User: The target is bacterial large ribosomal subunit protein uL29.

Target sequence: MKASELRKLSIDELRKKERELKENLFRLKFKLATGDLENTAQIRETRRDIARIKTILREYELEGQYGK

Starting nanobody, numbered sequentially along the chain: QVQLQESGGGLVQPGSSLRLSCAASGFTFSDYDMHWVRQAPGKGPEWVSIISDDGSRANYATSVKGRFSISRDNPSKTLYLQMNSLRPEDSAVYYCARDDGTDDVVRFTGILVDYRGQGTQVTVSS

Predicted complex (target, then binder):
């Protein structure tokens, strides 16, 4: 999911999306460990999306810190 | 520096139980998914189990499902493996391993990990 689309989400939606992606990443790690994962790029893509969400959430935290 | 130290292995009879522990230090333990991996003499490493960073999800290799239970205690930075109904084929050195979550780490038994402990020996024999 592109960063521009993620920035349209609310903080609560971003946290929910992060939890959903972490759950999916855990499932992909299990598939990798058992040899059932055909497309290992899914792990990298999921990690990147989680990192994008974390960056956006950190930006919101910093804006609130300075936006008083 | 990252350190992982396994303990709790031993020599037991078939059908017995053992509880392995893994003490972690040098990193924020609660940020990482964790694995158990084992290696029998003359064989390649075999993945055993994974547990999520918060302990809410776990999965197991088919060979240990229903007999082994992975758990963690994040305040004490300790990972556990409860092993029940032990069989001779469970004999191995058991390692805990930190899941790295990146592509740049040493691949160990088909999983992505960046550190493992020194291991604890489990021997199941009559």
């Amino acid at each position: 999911m592109k960063a521009s689309e993620l920035r349209k989400l609310s903080i609560d939606e971003l946290r929910k999306k992060e939890r959903e992606l972490k759950e999916n990443l855990f499932r992909l790690k299990f598939k990798l460990a058992t040899g059932d994962l055909e497309n290992t790029a899914q792990i990298r893509e999921t990690r990147r999306d989680i990192a994008r969400i974390k960056t956006i959430l950190r930006e919101y935290e910093l804006e609130g810190q300075y936006g008083k | 520096q990252v350190q992982l130290q396994e303990s709790g292995g031993g020599l037991v009879q078939p059908g017995s139980s053992l509880r392995l522990s893994c003490a972690a230090s040098g990193f924020t333990f609660s940020d990482y998914d964790m694995h158990w991996v084992r290696q029998a003499p003359g064989k390649g490493p075999e993945w055993v189990s994974i547990i999520s960073d918060d302990g809410s999800r776990a999965n197991y290799a088919t060979s240990v499902k229903g007999r082994f239970s992975i758990s963690r205690d994040n305040p004490s930075k300790t990972l556990y493996l409860q092993m029940n109904s032990l069989r001779p084929e469970d004999s191995a050195v058991y390692y805990c391993a930190r899941d790295d979550g990146t592509d740049d780490v040493v691949r160990f038994t088909g999983i992505l990990v960046d550190y493992r402990g020194q291991g604890t020996q489990v021997t199941v024999s009559s």

Reply: All structures and binding outcomes here are predicted by computation, not measured.

User: How does the starting template fare with p.Ile50Val, p.Ser52Asp and p.Gly101Ala together?

Reply: This candidate comes out behind in the prediction. In the template's CDR2, Ile50 rests against target Phe26 and Lys29, and Ser52 also meets Phe26. In CDR3, the Gly101 backbone hydrogen-bonds to target Arg47. The candidate cannot be placed reliably, so its contacts are unknown. Shortening a hydrophobic side chain and putting a charge beside an aromatic ring could both hurt, but no mutation can be singled out.

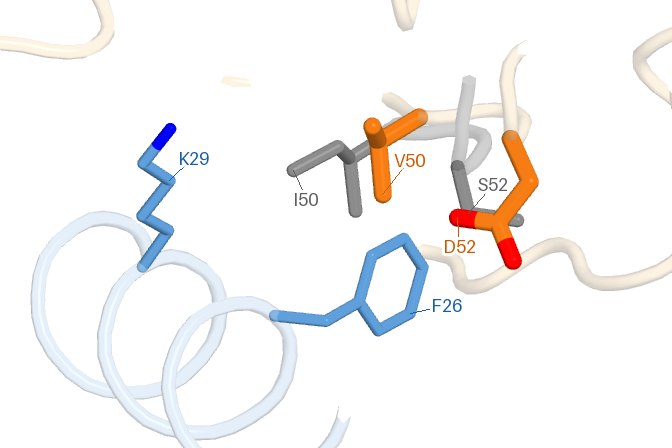
Binder p.Ile50Val and p.Ser52Asp near target Phe26 and Lys29, with old side chains gray, new ones orange and target residues blue. In every panel, a dashed line is a polar contact in that particular model; the text follows the consensus of the predictions, so the two can differ.

User: What about p.Asn59Arg in CDR2?

Reply: It is predicted to be beneficial, and this candidate becomes the template. Arginine lies against target Phe30, as asparagine does, while nearby binder Arg57 gains a salt bridge to target Glu23. The longer side chain may offer the ring more hydrocarbon surface while leaving its polar tip in water.

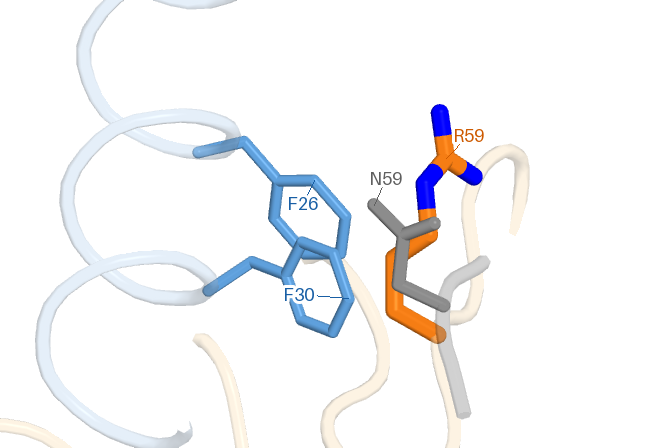
Binder p.Asn59Arg with target Phe26 and Phe30.

User: What does p.Asp99Asn do in CDR3?

Reply: The candidate is expected to be a weaker binder. Asp99 both packs against target Lys29 and forms a salt bridge with it. Asparagine keeps the packing but has no charge for the bridge. It gains a hydrogen bond to target Arg47, as does the backbone of binder Thr102, but these apparently do not compensate.

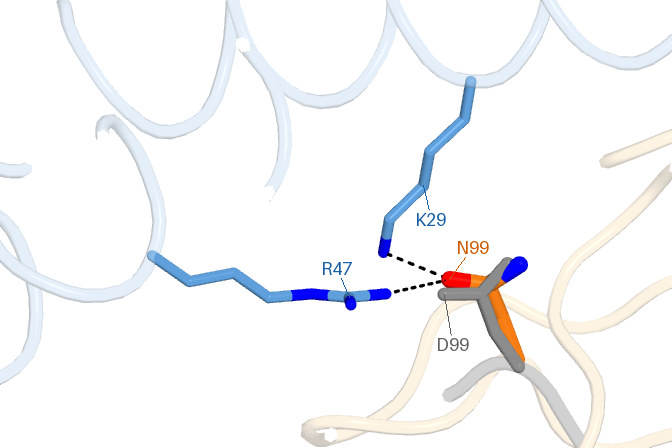
Binder p.Asp99Asn with target Lys29 and Arg47.

User: And p.Thr109Ala, further along CDR3?

Reply: This one comes out ahead in the prediction and joins Arg59 in the template. Neither threonine nor alanine is in steady contact with the target. Elsewhere, binder Leu112 gains packing against target Thr40, and framework Trp47 loses its contact with target Thr34. The benefit may be indirect, with the smaller residue letting the loop settle differently.

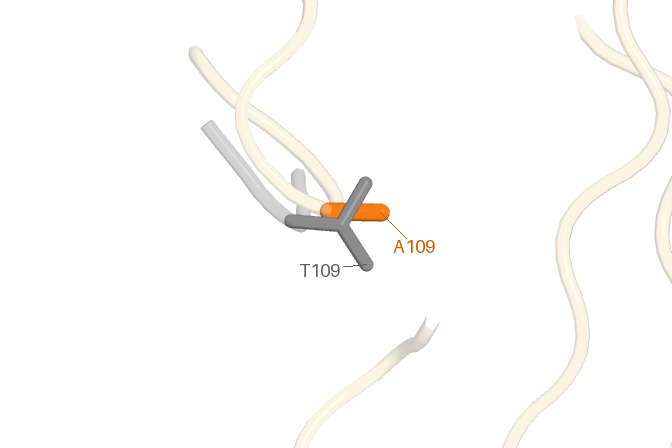
Binder p.Thr109Ala, with no target residue near enough to draw.

User: How does p.Arg59Val compare?

Reply: It is predicted to be deleterious, so Arg59 stays. In the current template, arginine lies against target Phe26 and Phe30, and valine meets the same rings. The contacts alone do not explain the difference, though a short, branched side chain may fit this surface less well than a long, flexible one.

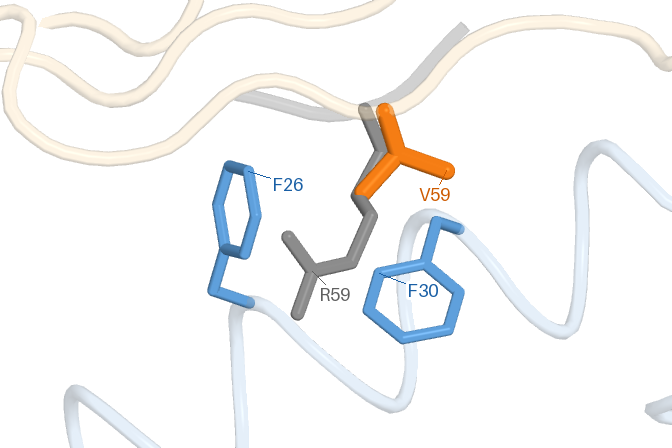
Binder p.Arg59Val with target Phe26 and Phe30.

User: What happens with p.Val105Tyr in CDR3?

Reply: The prediction is neutral, and the template keeps valine. Neither residue makes a lasting contact with the target, so the added ring and hydroxyl seem to find no partner in this setting.

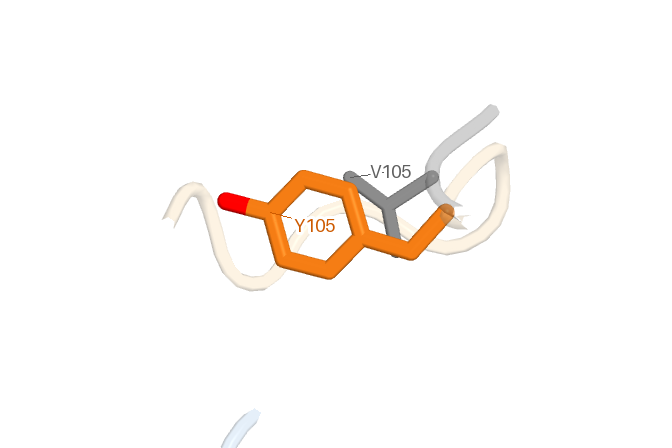
Binder p.Val105Tyr, with no target residue close enough to show.

User: What about p.Gly101Asp?

Reply: It comes out about level in the prediction and is not kept. Gly101 only grazes target Arg47, whereas aspartate packs against it. Meanwhile, neighboring binder Asp100 loses its salt bridge to that arginine. An extra acidic residue here seems to rearrange the contacts around Arg47 without a net benefit.

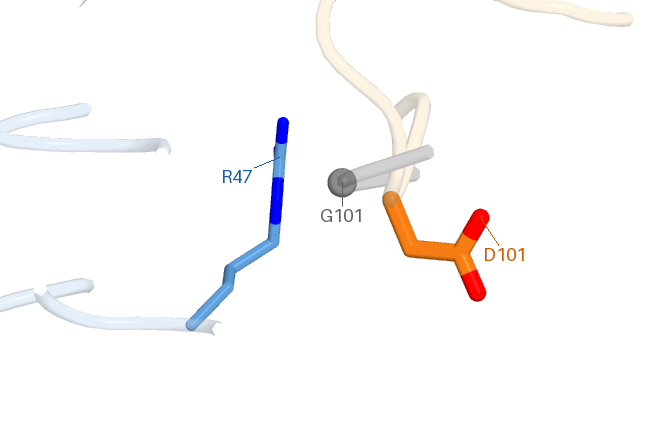
Binder p.Gly101Asp with target Arg47.

User: Suppose p.Gly101Gln, p.Gly110Ile and p.Leu112Met are combined in CDR3.

Reply: That candidate is expected to be a far weaker binder. Gln101 gains packing and a backbone hydrogen bond with target Arg47. However, Ile110 loses glycine's light touch on target Leu32, and Met112 merely brushes Leu32, where leucine packs against both it and target Thr40. The salt bridge from binder Asp53 to target Lys22 also disappears. A poorer fit around Leu32 is plausible, but this candidate does not separate the mutations.

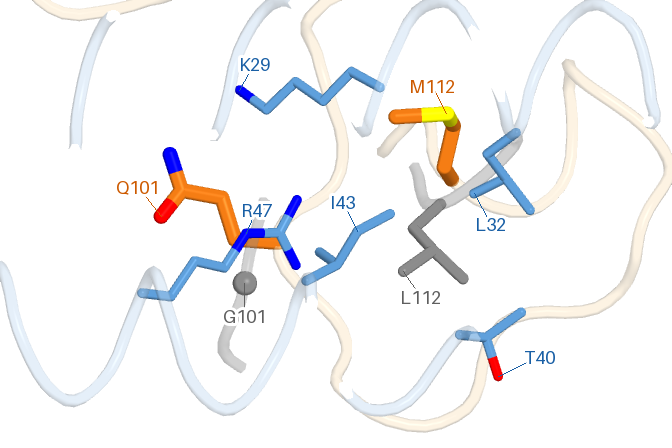
Binder p.Leu112Met and p.Gly101Gln with target Lys29, Leu32, Thr40, Ile43 and Arg47.

User: What is the effect of p.Asp53Ala in CDR2?

Reply: It is predicted to be neutral, and the template is unchanged. Alanine gives up the aspartate's salt bridge to target Lys22 and has no stable contact of its own. Binder Asp104, however, gains a bridge to target Arg44. Either the new pair offsets the loss, or the Lys22 bridge contributes little, as is common for charges exposed to water.

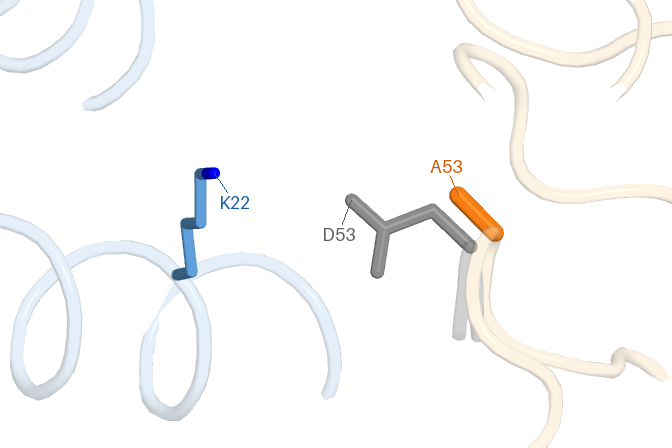
Binder p.Asp53Ala with target Lys22.

User: And p.Gly110Leu on its own?

Reply: It comes out far behind in the prediction. Glycine just reaches target Leu32, while leucine has no steady contact, and the nanobody shifts on the target. Binder Asp53 and Asp100 lose their salt bridges to target Lys22 and Arg47, and binder Ile111 comes off target Ala33. New contacts, from binder Trp47 to target Thr34 and from binder Asp103 to target Thr40 and Ile43, do not appear to make up for this. The loop probably needs glycine's small size or backbone freedom, which also fits the candidate carrying Ile110.

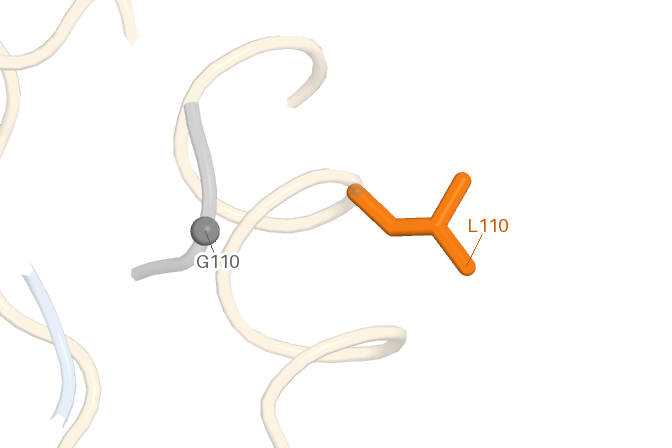
Binder p.Gly110Leu, with the old binder overlaid on the new pose and no target residue near enough to draw.

User: How does p.Asp99Gln fare?

Reply: The mutation is predicted to be deleterious. Glutamine still lies against target Lys29 but cannot make aspartate's salt bridge. Asparagine and glutamine differ in length yet share this loss and this outcome, which suggests that the negative charge is what matters at binder position 99.

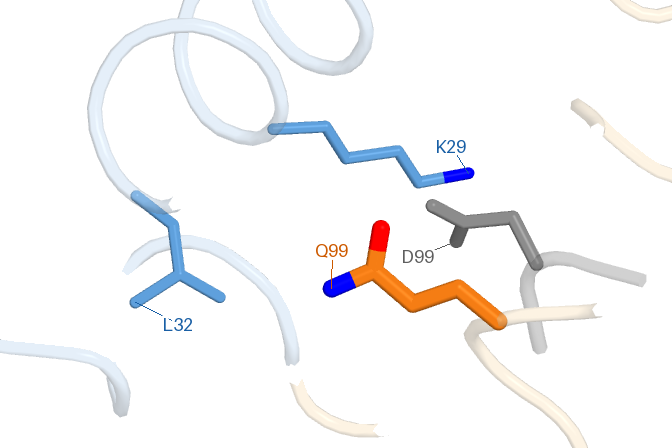
Binder p.Asp99Gln with target Lys29 and Leu32.

User: What about p.Arg59Asn, p.Arg107His and p.Ile111Gly together?

Reply: A far weaker binder is expected. In the template, Arg59 covers target Phe26 and Phe30, Arg107 skims target Leu32 and Thr40, and Ile111 sits against target Ala33. The candidate has no dependable modelled position, so new contacts cannot be described. Returning to Asn59 undoes a favorable mutation, and Gly111 removes a hydrophobic side chain, but the share of each mutation is unknown.

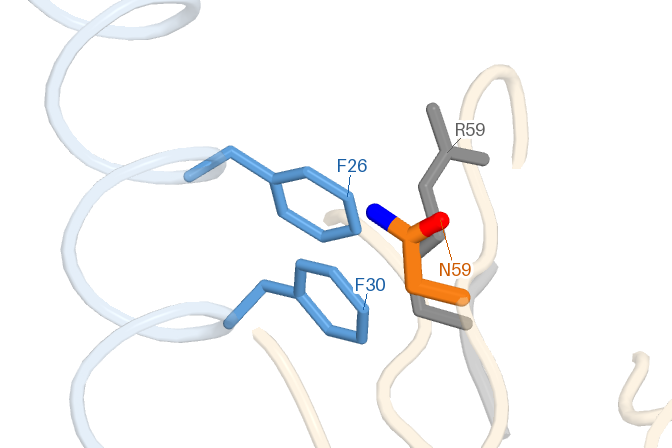
Binder p.Arg59Asn with target Phe26 and Phe30.

User: And the combination of p.Ile50Leu, p.Ala58Lys and p.Leu112Gly?

Reply: The prediction puts it behind the template. Leu50 keeps isoleucine's contacts with target Phe26 and Lys29 and adds Phe30, while Lys58, like alanine, hardly reaches Phe26. Gly112 retains only a faint contact with target Leu32 in place of leucine's packing against Leu32 and Thr40. That loss is a plausible cause, although it is not tested alone.

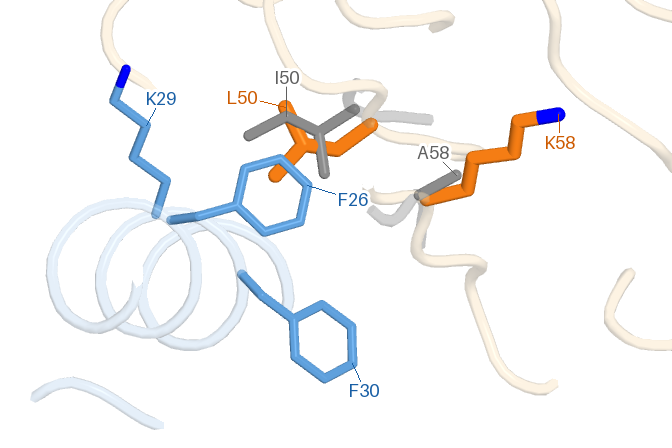
Binder p.Ile50Leu and p.Ala58Lys with target Phe26, Lys29 and Phe30.

User: What follows from p.Asp100Lys, p.Gly101Glu and p.Ile111Trp?

Reply: Together they are predicted to be strongly deleterious. Lys100 has a backbone hydrogen bond to target Arg47 in place of aspartate's salt bridge, and Glu101, like glycine, only grazes that arginine. Trp111 loses isoleucine's packing against target Ala33, and binder Leu112 trades target Thr40 for Ala33. Tryptophan may be too bulky here, and lysine may be repelled by Arg47, but these effects cannot be told apart.

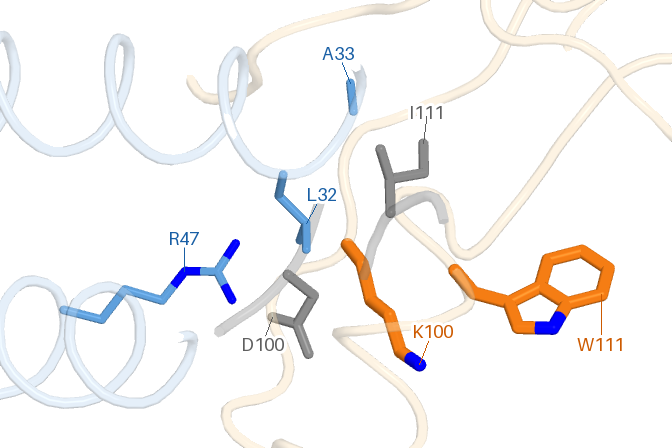
Binder p.Asp100Lys and p.Ile111Trp with target Leu32, Ala33 and Arg47.

User: How about p.Ala58Val in CDR2?

Reply: Binding is expected to be about the same, so alanine stays. Both side chains make only glancing contact with target Phe26. Binder Asp100 loses its salt bridge to target Arg47 at no evident cost, suggesting that this particular pair is dispensable.

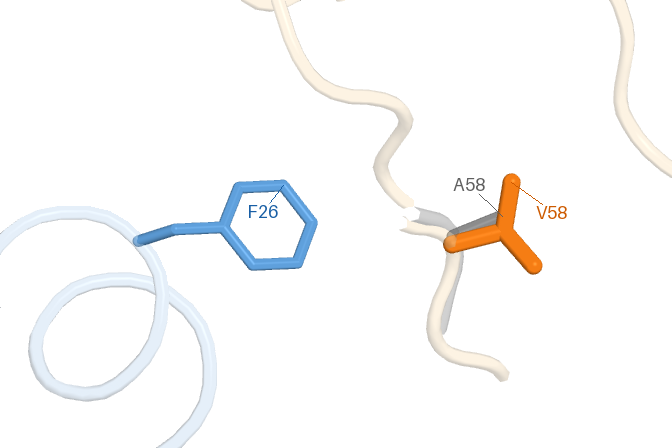
Binder p.Ala58Val with target Phe26.

User: What does p.Thr102Gln do in CDR3?

Reply: It is predicted to be neutral and is not carried forward. Threonine has a marginal contact with target Arg47, and glutamine has no consistent partner, so there appears to be little to lose in the exchange.

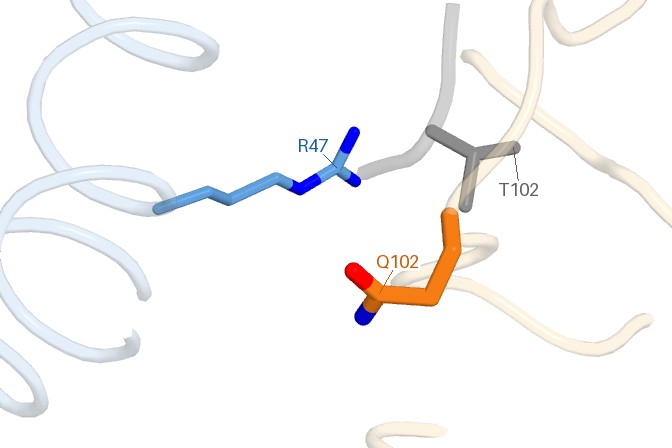
Binder p.Thr102Gln with target Arg47.

User: What about p.Asp100Ala, p.Val105Tyr and p.Arg107Glu together?

Reply: This candidate is expected to be a stronger binder and becomes the template. Ala100 only brushes target Arg47, and binder Asp103 takes over the salt bridge from Asp100. Tyr105 lightly touches target Thr40, where valine has no steady contact, and Glu107 loses arginine's slight contacts with target Leu32 and Thr40. Replacing a positive residue may suit a site rich in lysine and arginine. No single mutation can take the credit, though, and p.Val105Tyr alone is predicted to be neutral.

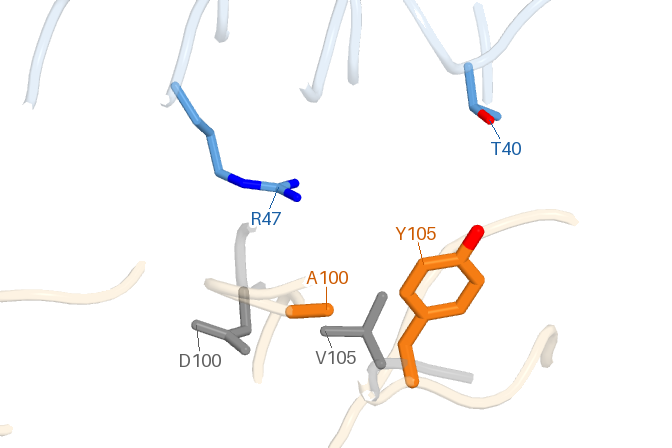
Binder p.Asp100Ala and p.Val105Tyr with target Thr40 and Arg47.

User: How does p.Arg59Glu compare with that template?

Reply: The two come out roughly even in the prediction, and Arg59 is retained. Glutamate packs against target Phe30 but lacks arginine's contact with Phe26. Since reversing the charge matters little, while asparagine and valine both trail arginine, side-chain length seems more important here than positive charge.

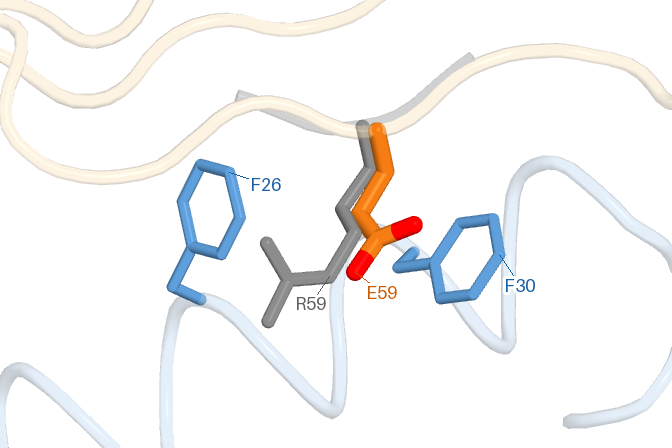
Binder p.Arg59Glu with target Phe26 and Phe30.

User: Which candidate is best overall?

Reply: It is the template carrying p.Asn59Arg, p.Asp100Ala, p.Val105Tyr, p.Arg107Glu and p.Thr109Ala. It comes out far ahead of the starting nanobody in the prediction, and its interface is modelled with moderate confidence.

Its sequence: QVQLQESGGGLVQPGSSLRLSCAASGFTFSDYDMHWVRQAPGKGPEWVSIISDDGSRARYATSVKGRFSISRDNPSKTLYLQMNSLRPEDSAVYYCARDAGTDDYVEFAGILVDYRGQGTQVTVSS

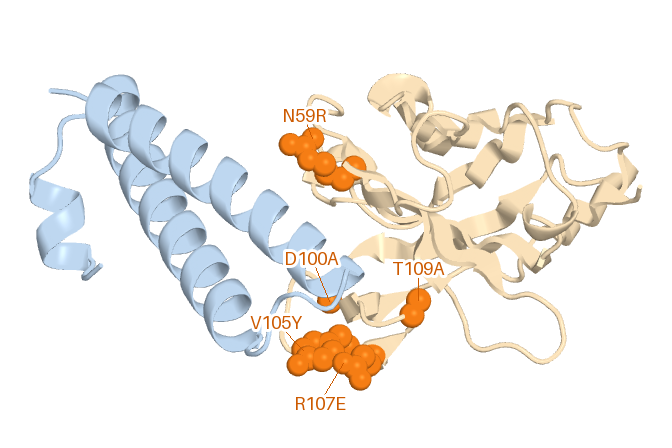
The whole final complex, with the target pale blue, the binder pale orange and side chains that differ from the start as orange spheres.

User: What does this target want from a binder?

Reply: The predictions favor covering the nonpolar patch on its helices. Binder Trp47 meets target Phe30 and Ala33, while binder Ile50, Ser52 and Arg57 gather around target Phe26. A long side chain with a polar tip suits binder position 59, beside target Phe30. In CDR3, aliphatic Ile111 rests on target Ala33 and Leu112 on target Leu32 and Thr40, although positions 50, 52, 111 and 112 are varied only in combinations.

They also favor acidic partners for the target's basic residues. The clearest case is binder Asp99 with target Lys29, which binder Asp33 also pairs with. Binder Asp103 bridges to target Arg47 and lies against Arg44. Salt bridges also join binder Arg57 to target Glu23 and binder Asp53 to target Lys22, though the latter appears replaceable. Residues with little direct contact matter too, with alanine preferred over threonine at binder position 109 and glycine preferred at 110.

The single mutations at binder positions 53, 58, 101, 102 and 105 change little. The predictions argue against a neutral amide at 99, a short side chain at 59 and especially bulk at 110, and, less certainly, against removing or greatly enlarging the side chain at 111 or replacing leucine at 112.